# Shaping a minibinder against a cold-shock protein

The target is a cold-shock protein from Rhodobacterales, or possibly one domain of it. The site spans several strands and their adjoining loops, where aromatic side chains lie beside a run of glutamates.

Target sequence: MRAGQEVKPHPAILHGEIVELEPELGYGFLRADDGQEVYFQKDGLVTGAWADLAVGARLRFREQDGEKGPFAVDVAPAAA

Starting design, a helical minibinder of 73 residues: NEEEKYEKQIEEFRDYLFELRFRRRRGLAPPDQEEFESRIRFLEEEIKKNPKLPLFKKLLKKLKSYRKIFFGQ

Predicted complex (target, then binder):
């Protein structure tokens, strides 16, 4: 996959809330706690079920710099 | 599911939708119009061949909303 190839993610674990989701197309955007909007995909979800995600759900993730903006890797539902 | 054979194309469209949202949100130049329209034509042709392609129909609807944003169409 072109995006994220050979780019190392930042080590910090970040948190955010899903603000846009296209469940059938397999992508969405979250608003990180620092206010930045971050793209994520179904492939980036490392735990939990994609089908259980909804707008408003909180995620934990690591951020990876990308040509089109930041995107999330190692995405997981935040423990309540 | 009849759309399973299109997983690579759907992934490519997802990447393109990310780019389009980025361009819109940052106020950047519109995408190349010929490239944009070729993606719409591809989806329309595939839907004509097989009307049971709900993800392609959803992709087409999203692209048409961006066409209005970037090109007034």
């Amino acid at each position: 996959m072109r995006a994220g190839q050979e780019v190392k993610p930042h080590p910090a674990i970040l948190h955010g809330e899903i603000v846009e989701l296209e469940p059938e197309l397999g992508y969405g955007f979250l608003r990180a706690d620092d206010g930045q909007e971050v793209y994520f995909q179904k492939d980036g979800l490392v735990t939990g079920a994609w089908a259980d995600l909804a707008v408003g759900a909180r995620l934990r993730f690591r951020e990876q710099d990308g040509e089109k903006g930041p995107f999330a890797v190692d995405v997981a539902p935040a423990a309540a | 599911n009849e759309e399973e054979k299109y997983e690579k194309q759907i992934e490519e469209f997802r990447d393109y939708l990310f780019e389009l949202r980025f361009r819109r949100r940052r106020g950047l130049a519109p995408p190349d119009q010929e490239e944009f329209e070729s993606r719409i034509r591809f989806l329309e042709e595939e839907i004509k061949k097989n009307p049971k392609l709900p993800l392609f129909k959803k992709l087409l609807k999203k692209l048409k909303s961006y066409r209005k944003i970037f090109f007034g169409q």

Every structure and outcome here comes from computational prediction, not from an assay. Each round mutates the working design, the best so far, and is compared with it. Target residues are labelled as such; all others belong to the binder.

## The loop contacts and the aromatic face

Round 1 tries Leu59→Tyr in helix 3, where the leucine rests against target Leu25. With this mutation, predicted binding gets worse, and the starting design stays. The variant cannot be placed reliably, so it is only an inference that tyrosine is too bulky here.

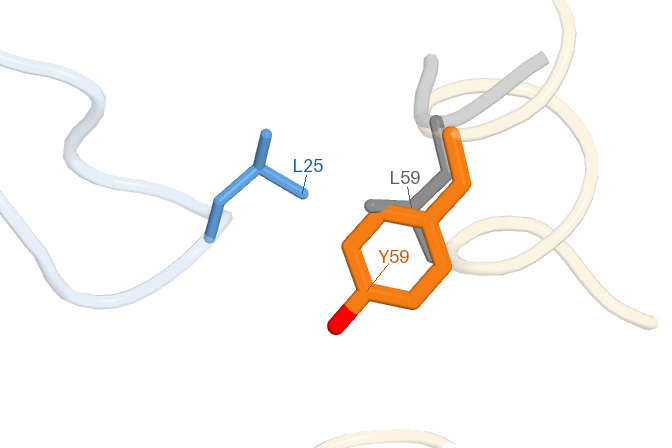
Leu59→Tyr beside target Leu25, with the old side chain in gray, the new one in orange and the target in blue. Each close-up shows one of several predicted models, with close polar atoms joined by dashes; only those that persist from model to model count as bonds in the text.

Round 2 combines Glu11→Arg + Glu19→Asp + Phe22→Ile + Leu59→Ala. In helix 1, Glu11 touches target Met1 near the like-charged target Asp43, Glu19 meets target Lys68, and Phe22 covers target Lys68 and Gly69; Leu59 meets target Leu25. The variant shows a loss in predicted affinity and is dropped. No dependable pose emerges, though trimming two hydrophobic contacts may contribute.

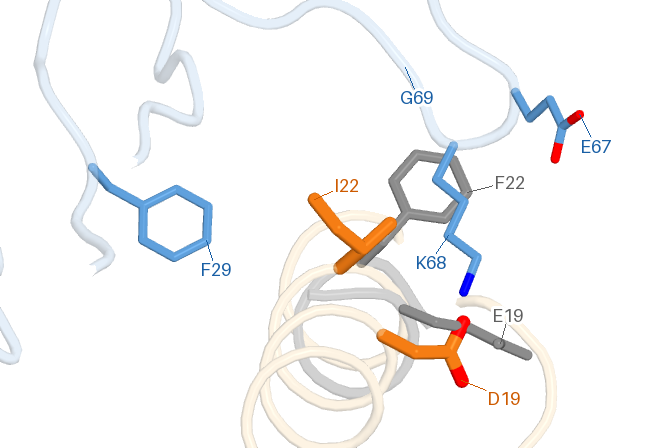
Phe22→Ile + Glu19→Asp, with target Phe29, Glu67, Lys68 and Gly69.

Round 3 makes Phe22→Trp, enlarging the ring that lies on target Lys68 and Gly69. If this mutation is made, binding is expected to be comparable, so Phe22 stays. The placement is uncertain, which leaves the tryptophan's contacts unknown.

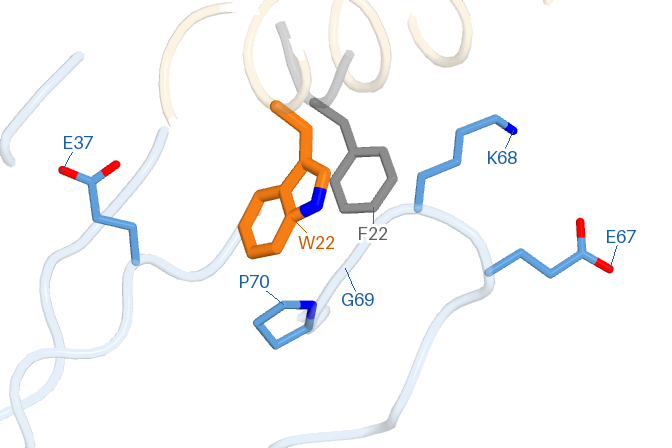
Phe22→Trp, with target Glu37 and the stretch from Glu67 to Pro70.

Round 4 tests Asp15→Ser + Leu17→Met + Phe22→Leu + Leu55→Ser. In helix 1, Asp15 grazes target Met1, Gln41 and Lys68, Leu17 meets target Tyr27, and Phe22 covers target Lys68 and Gly69. In helix 3, Leu55 lies against target Glu24 and Leu25. The predicted affinity trails that of the working design, which is retained. Lost hydrophobic surface is a possible cause, but there is no trustworthy pose to check.

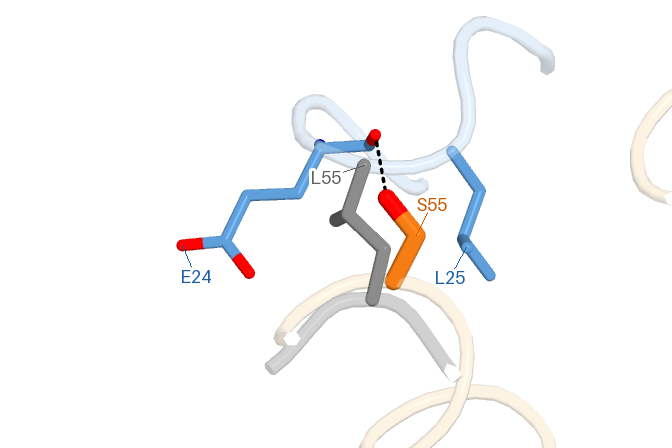
Leu55→Ser, with target Glu24 and Leu25.

Round 5 pairs Asp15→Trp + Lys62→Arg. Asp15 only brushes the target, while Lys62 in helix 3 forms a salt bridge with target Glu22. The model suggests that affinity stays where it was, and neither mutation is kept. Trp15 reaches target Tyr39, Gln41 and Phe71, and Arg62 preserves the bridge. However, Arg25 loses its bridge to target Glu37 and Leu55 leaves target Leu25, so gains and losses may cancel.

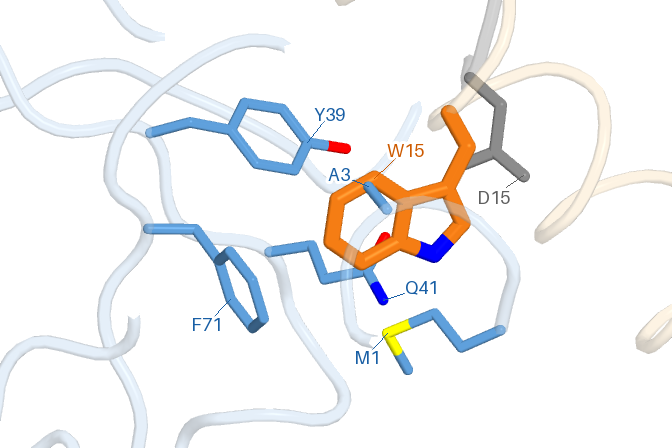
Asp15→Trp, with target Met1, Tyr39, Gln41 and Phe71.

Round 6 makes Phe18→Val in helix 1, removing a ring that contacts target Phe29, Tyr39 and Lys68. The mutation is predicted to favor complex formation and enters the working design. Val18 sits against target Tyr27, Phe29 and Tyr39, and Lys58 gains packing against target Glu24. A compact side chain may let the helix settle more snugly onto these rings: an aromatic surface need not have an aromatic partner.

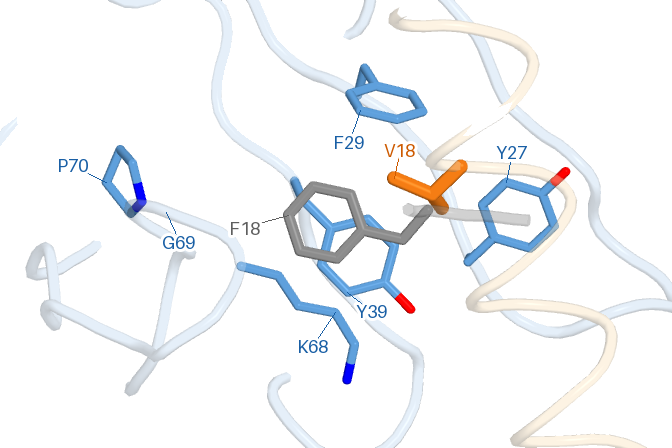
Phe18→Val, with target Tyr27, Phe29, Tyr39 and Lys68.

## Lysines around and beyond the acidic edge

Round 7 tries Lys62→His, where the lysine lies along target Glu22 and pairs with its charge. Modelled binding stays where it was, and Lys62 remains. His62 still touches that glutamate and hydrogen-bonds to it, which may substitute for the salt bridge.

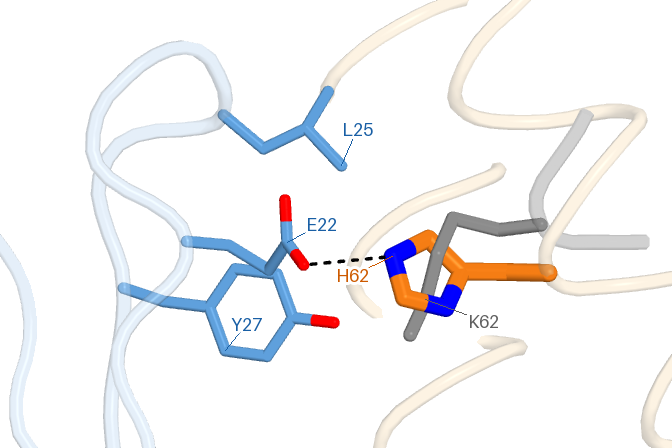
Lys62→His, with target Glu22, Leu25 and Tyr27.

Round 8 makes Lys5→Arg early in helix 1, at a position with no lasting target contact. The variant shows no change in computed affinity and is set aside. Arg5 also stays clear of the target, so this charge-preserving swap probably has little to act on.

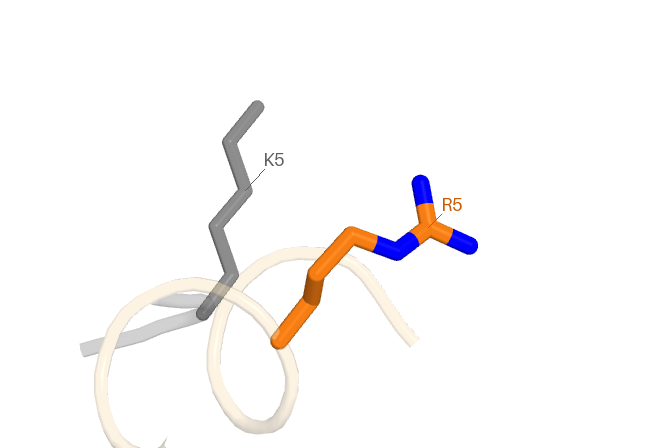
Lys5→Arg, with the old binder overlaid on the new pose and no target residue near enough to draw.

Round 9 reverses a charge in helix 3 with Lys58→Glu. The lysine initially bridges to target Glu22 and Glu24, but by now only leans on the latter. With this mutation, binding is expected to be better, and Glu58 is carried forward. It lies against target Glu24 and Leu25. The added packing may help, but the contacts do not explain why an acid is favored beside other acids.

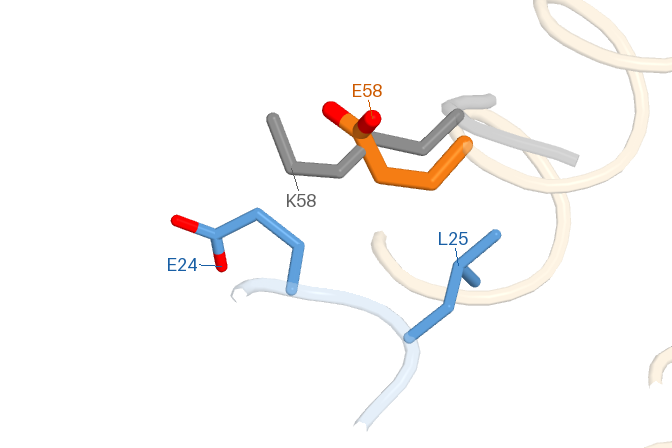
Lys58→Glu, with target Glu24 and Leu25.

## The border between the rings and the glutamates

Round 10 tests Leu17→Tyr, where the leucine now only skims target Leu25 and Tyr27. The predicted affinity falls far below that of the working design, so Leu17 stays. No reliable pose is found. Perhaps a large, rigid ring does not fit; a light contact does not guarantee spare room.

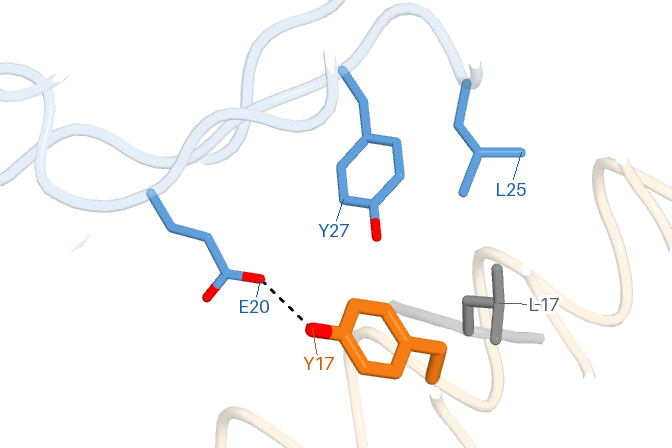
Leu17→Tyr, with target Glu20, Leu25 and Tyr27.

Round 11 combines Arg14→Val + Arg25→Ser in helix 1. Arg14 hydrogen-bonds to the backbone of target Leu25 and rests on target Tyr27. Arg25 bridges to target Glu37 but sits near the like-charged target Arg31. The model suggests that affinity is higher than before, and both mutations are kept.

Val14 retains the contact with target Tyr27, while Ser25 hardly reaches target Glu37. The binder shifts, bringing Val18 onto target Lys68 and Phe22 onto target Phe29 and Tyr39, although Arg21 loses packing against target Glu20. Better seating and relief of repulsion may outweigh the lost polar bonds, but neither mutation can be credited alone.

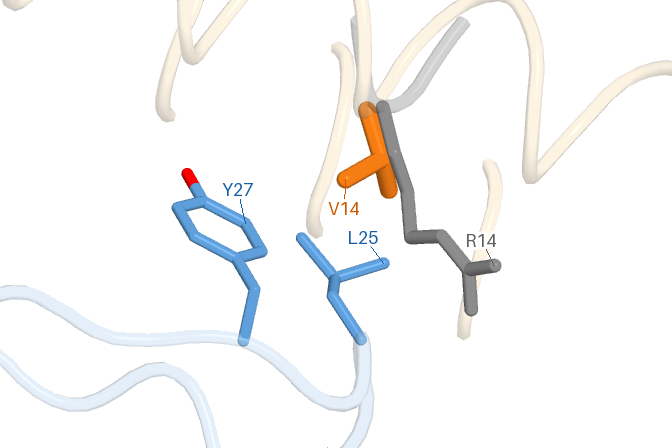
Arg14→Val, with target Leu25 and Tyr27.

Round 12 makes Arg21→Asn in helix 1. The arginine bridges to target Glu20 and Glu37 while lying against target Phe29. The mutation is predicted to strongly disfavor complex formation and is discarded. The variant has no convincing placement; a short, neutral amide presumably replaces neither the reach nor the charge of arginine.

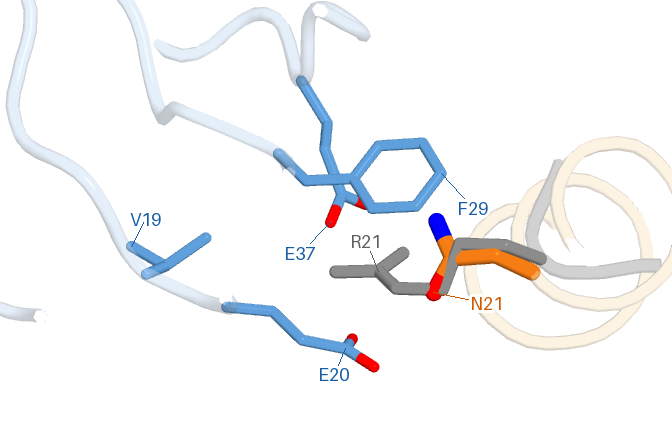
Arg21→Asn, with target Val19, Glu20, Phe29 and Glu37.

Round 13 pairs Leu55→Lys + Lys62→Leu. Leu55 touches target Glu24, and Lys62 now bridges to target Glu20 and Glu22. For this pair, predicted binding holds level, and the working design is unchanged. Lys55 meets target Leu25, Leu62 rests on target Glu22, and Leu17 loses contact with target Tyr27. Either the bridges from position 62 add little, as is common for exposed charge pairs, or Lys55 compensates.

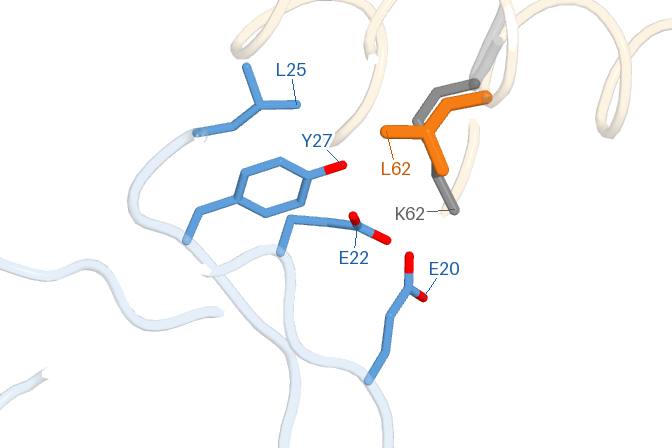
Lys62→Leu, with target Glu20, Glu22, Leu25 and Tyr27.

Round 14 tries Arg21→Met, replacing the partner of target Glu20, Glu37 and Phe29 with a long, uncharged side chain. The variant shows a loss in computed affinity, so Arg21 stays. Met21 keeps the contact with target Phe29 but forms neither salt bridge. The loss is milder than with asparagine, suggesting that both packing and charge contribute.

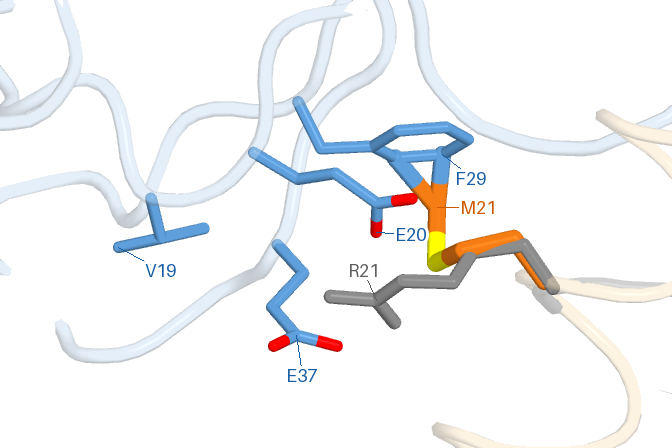
Arg21→Met, with target Val19, Glu20, Phe29 and Glu37.

## Helix 3 and the outlying positions

Round 15 tests Gln9→Ala + Leu55→Lys + Glu58→Arg + Leu59→Ile. Gln9 in helix 1 has no persistent target contact, and Leu55 touches target Glu24. Glu58 and Leu59 both meet target Leu25, with Glu58 close to the like-charged target Glu22. The predicted affinity exceeds that of the working design, and all four mutations are adopted.

Lys55, Arg58 and Ile59 gather around target Leu25, Arg58 bridges to target Glu22, and Ala9 stays off the interface. Turning repulsion into attraction is a plausible reason, though no variant isolates it. Notice that lysine and arginine can also pack against a leucine, because their charges sit on long hydrocarbon stems.

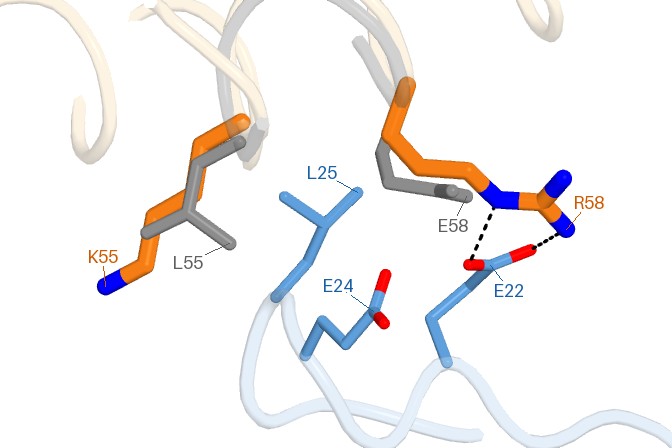
Glu58→Arg + Leu55→Lys, with target Glu22, Glu24 and Leu25.

Round 16 combines Lys5→Arg + Phe13→Asn + Tyr16→Phe + Phe36→Ile in helices 1 and 2, where none of the old residues steadily touches the target. The model leaves affinity about where it was, and the set is not kept. The new side chains also make no lasting contact, which probably explains the result, although Leu17 slips off target Tyr27.

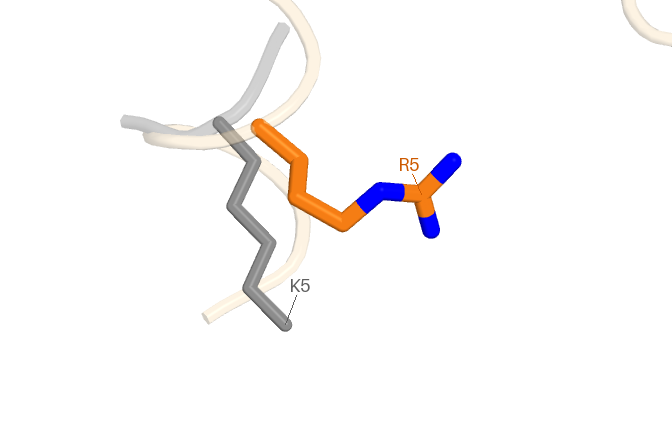
Lys5→Arg, with no target residue close enough to show.

## The contact face of helix 1

Round 17 pairs Leu17→Phe + Arg21→Lys. Leu17 rests on target Tyr27, and Arg21 engages target Glu20, Glu37 and Phe29. The pair is predicted to disfavor complex formation by a wide margin and is dropped. Both new residues keep those partners, yet Val18 loses target Tyr27, and Phe22 loses target Phe29 and Tyr39. A ring at position 17 may lift the helix, which would fit round 10, but the lysine could share the blame.

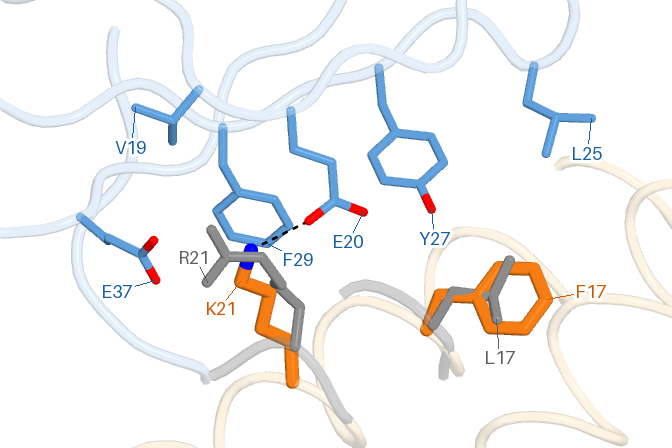
Arg21→Lys + Leu17→Phe, with target Glu20, Tyr27, Phe29 and Glu37.

Round 18 makes Val18→Ile + Ser25→Tyr. Val18 contacts target Tyr27, Phe29, Tyr39 and Lys68, while Ser25 just grazes target Glu37. With both mutations, binding is expected to be comparable, so the working design stands. Ile18 keeps the same partners, and Tyr25 lies on target Glu37 and hydrogen-bonds to the backbone of target Gly35. These additions may only repay the cost of displacing water and immobilizing a larger side chain.

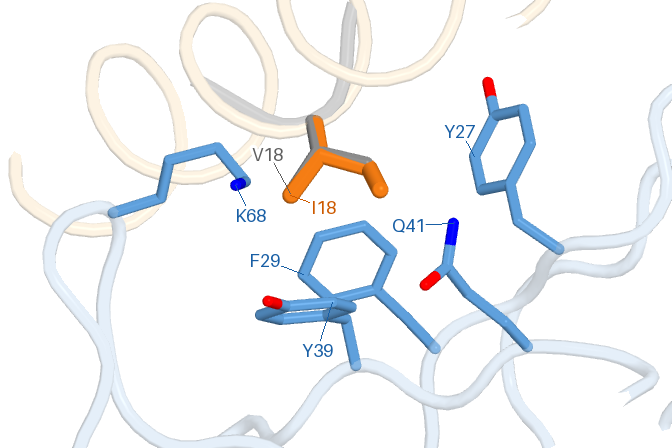
Val18→Ile, with target Tyr27, Phe29, Tyr39 and Lys68.

## The whole interface

The best design is the one from round 15, with a confidently modelled interface and far better predicted binding than the start. It carries Gln9→Ala + Arg14→Val + Phe18→Val + Arg25→Ser + Leu55→Lys + Lys58→Arg + Leu59→Ile.

Final sequence: NEEEKYEKAIEEFVDYLVELRFRRSRGLAPPDQEEFESRIRFLEEEIKKNPKLPKFKRILKKLKSYRKIFFGQ

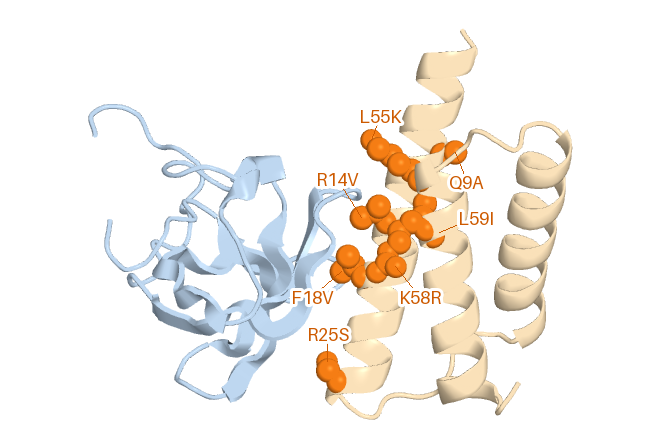
The final complex, with the target in pale blue, the binder in pale orange and side chains that differ from the start as orange spheres.

The predictions favor a helix lying closely across target Tyr27, Phe29 and Tyr39. That means aliphatic side chains at positions 14, 17 and 18, with valine or isoleucine at 18, and a ring at 22 that also covers target Lys68 to Pro70. They favor arginine at 21, which joins packing on target Phe29 to salt bridges with target Glu20 and Glu37. Asp15 adds a bridge to target Lys68, though its contribution is not tested alone.

On helix 3, the favored arrangement surrounds target Leu25 with Lys55, Arg58 and Ile59, and offers positive charge to target Glu20 and Glu22. Charge seems less decisive here: position 62 accepts several side chains, and both glutamate and arginine at 58 appear in predicted gains.

The predictions argue against aromatic rings at 17, 18 and 59, and against a neutral residue at 21. They also caution against adding a contact for its own sake, since its value appears to depend on how the rest of the binder then sits.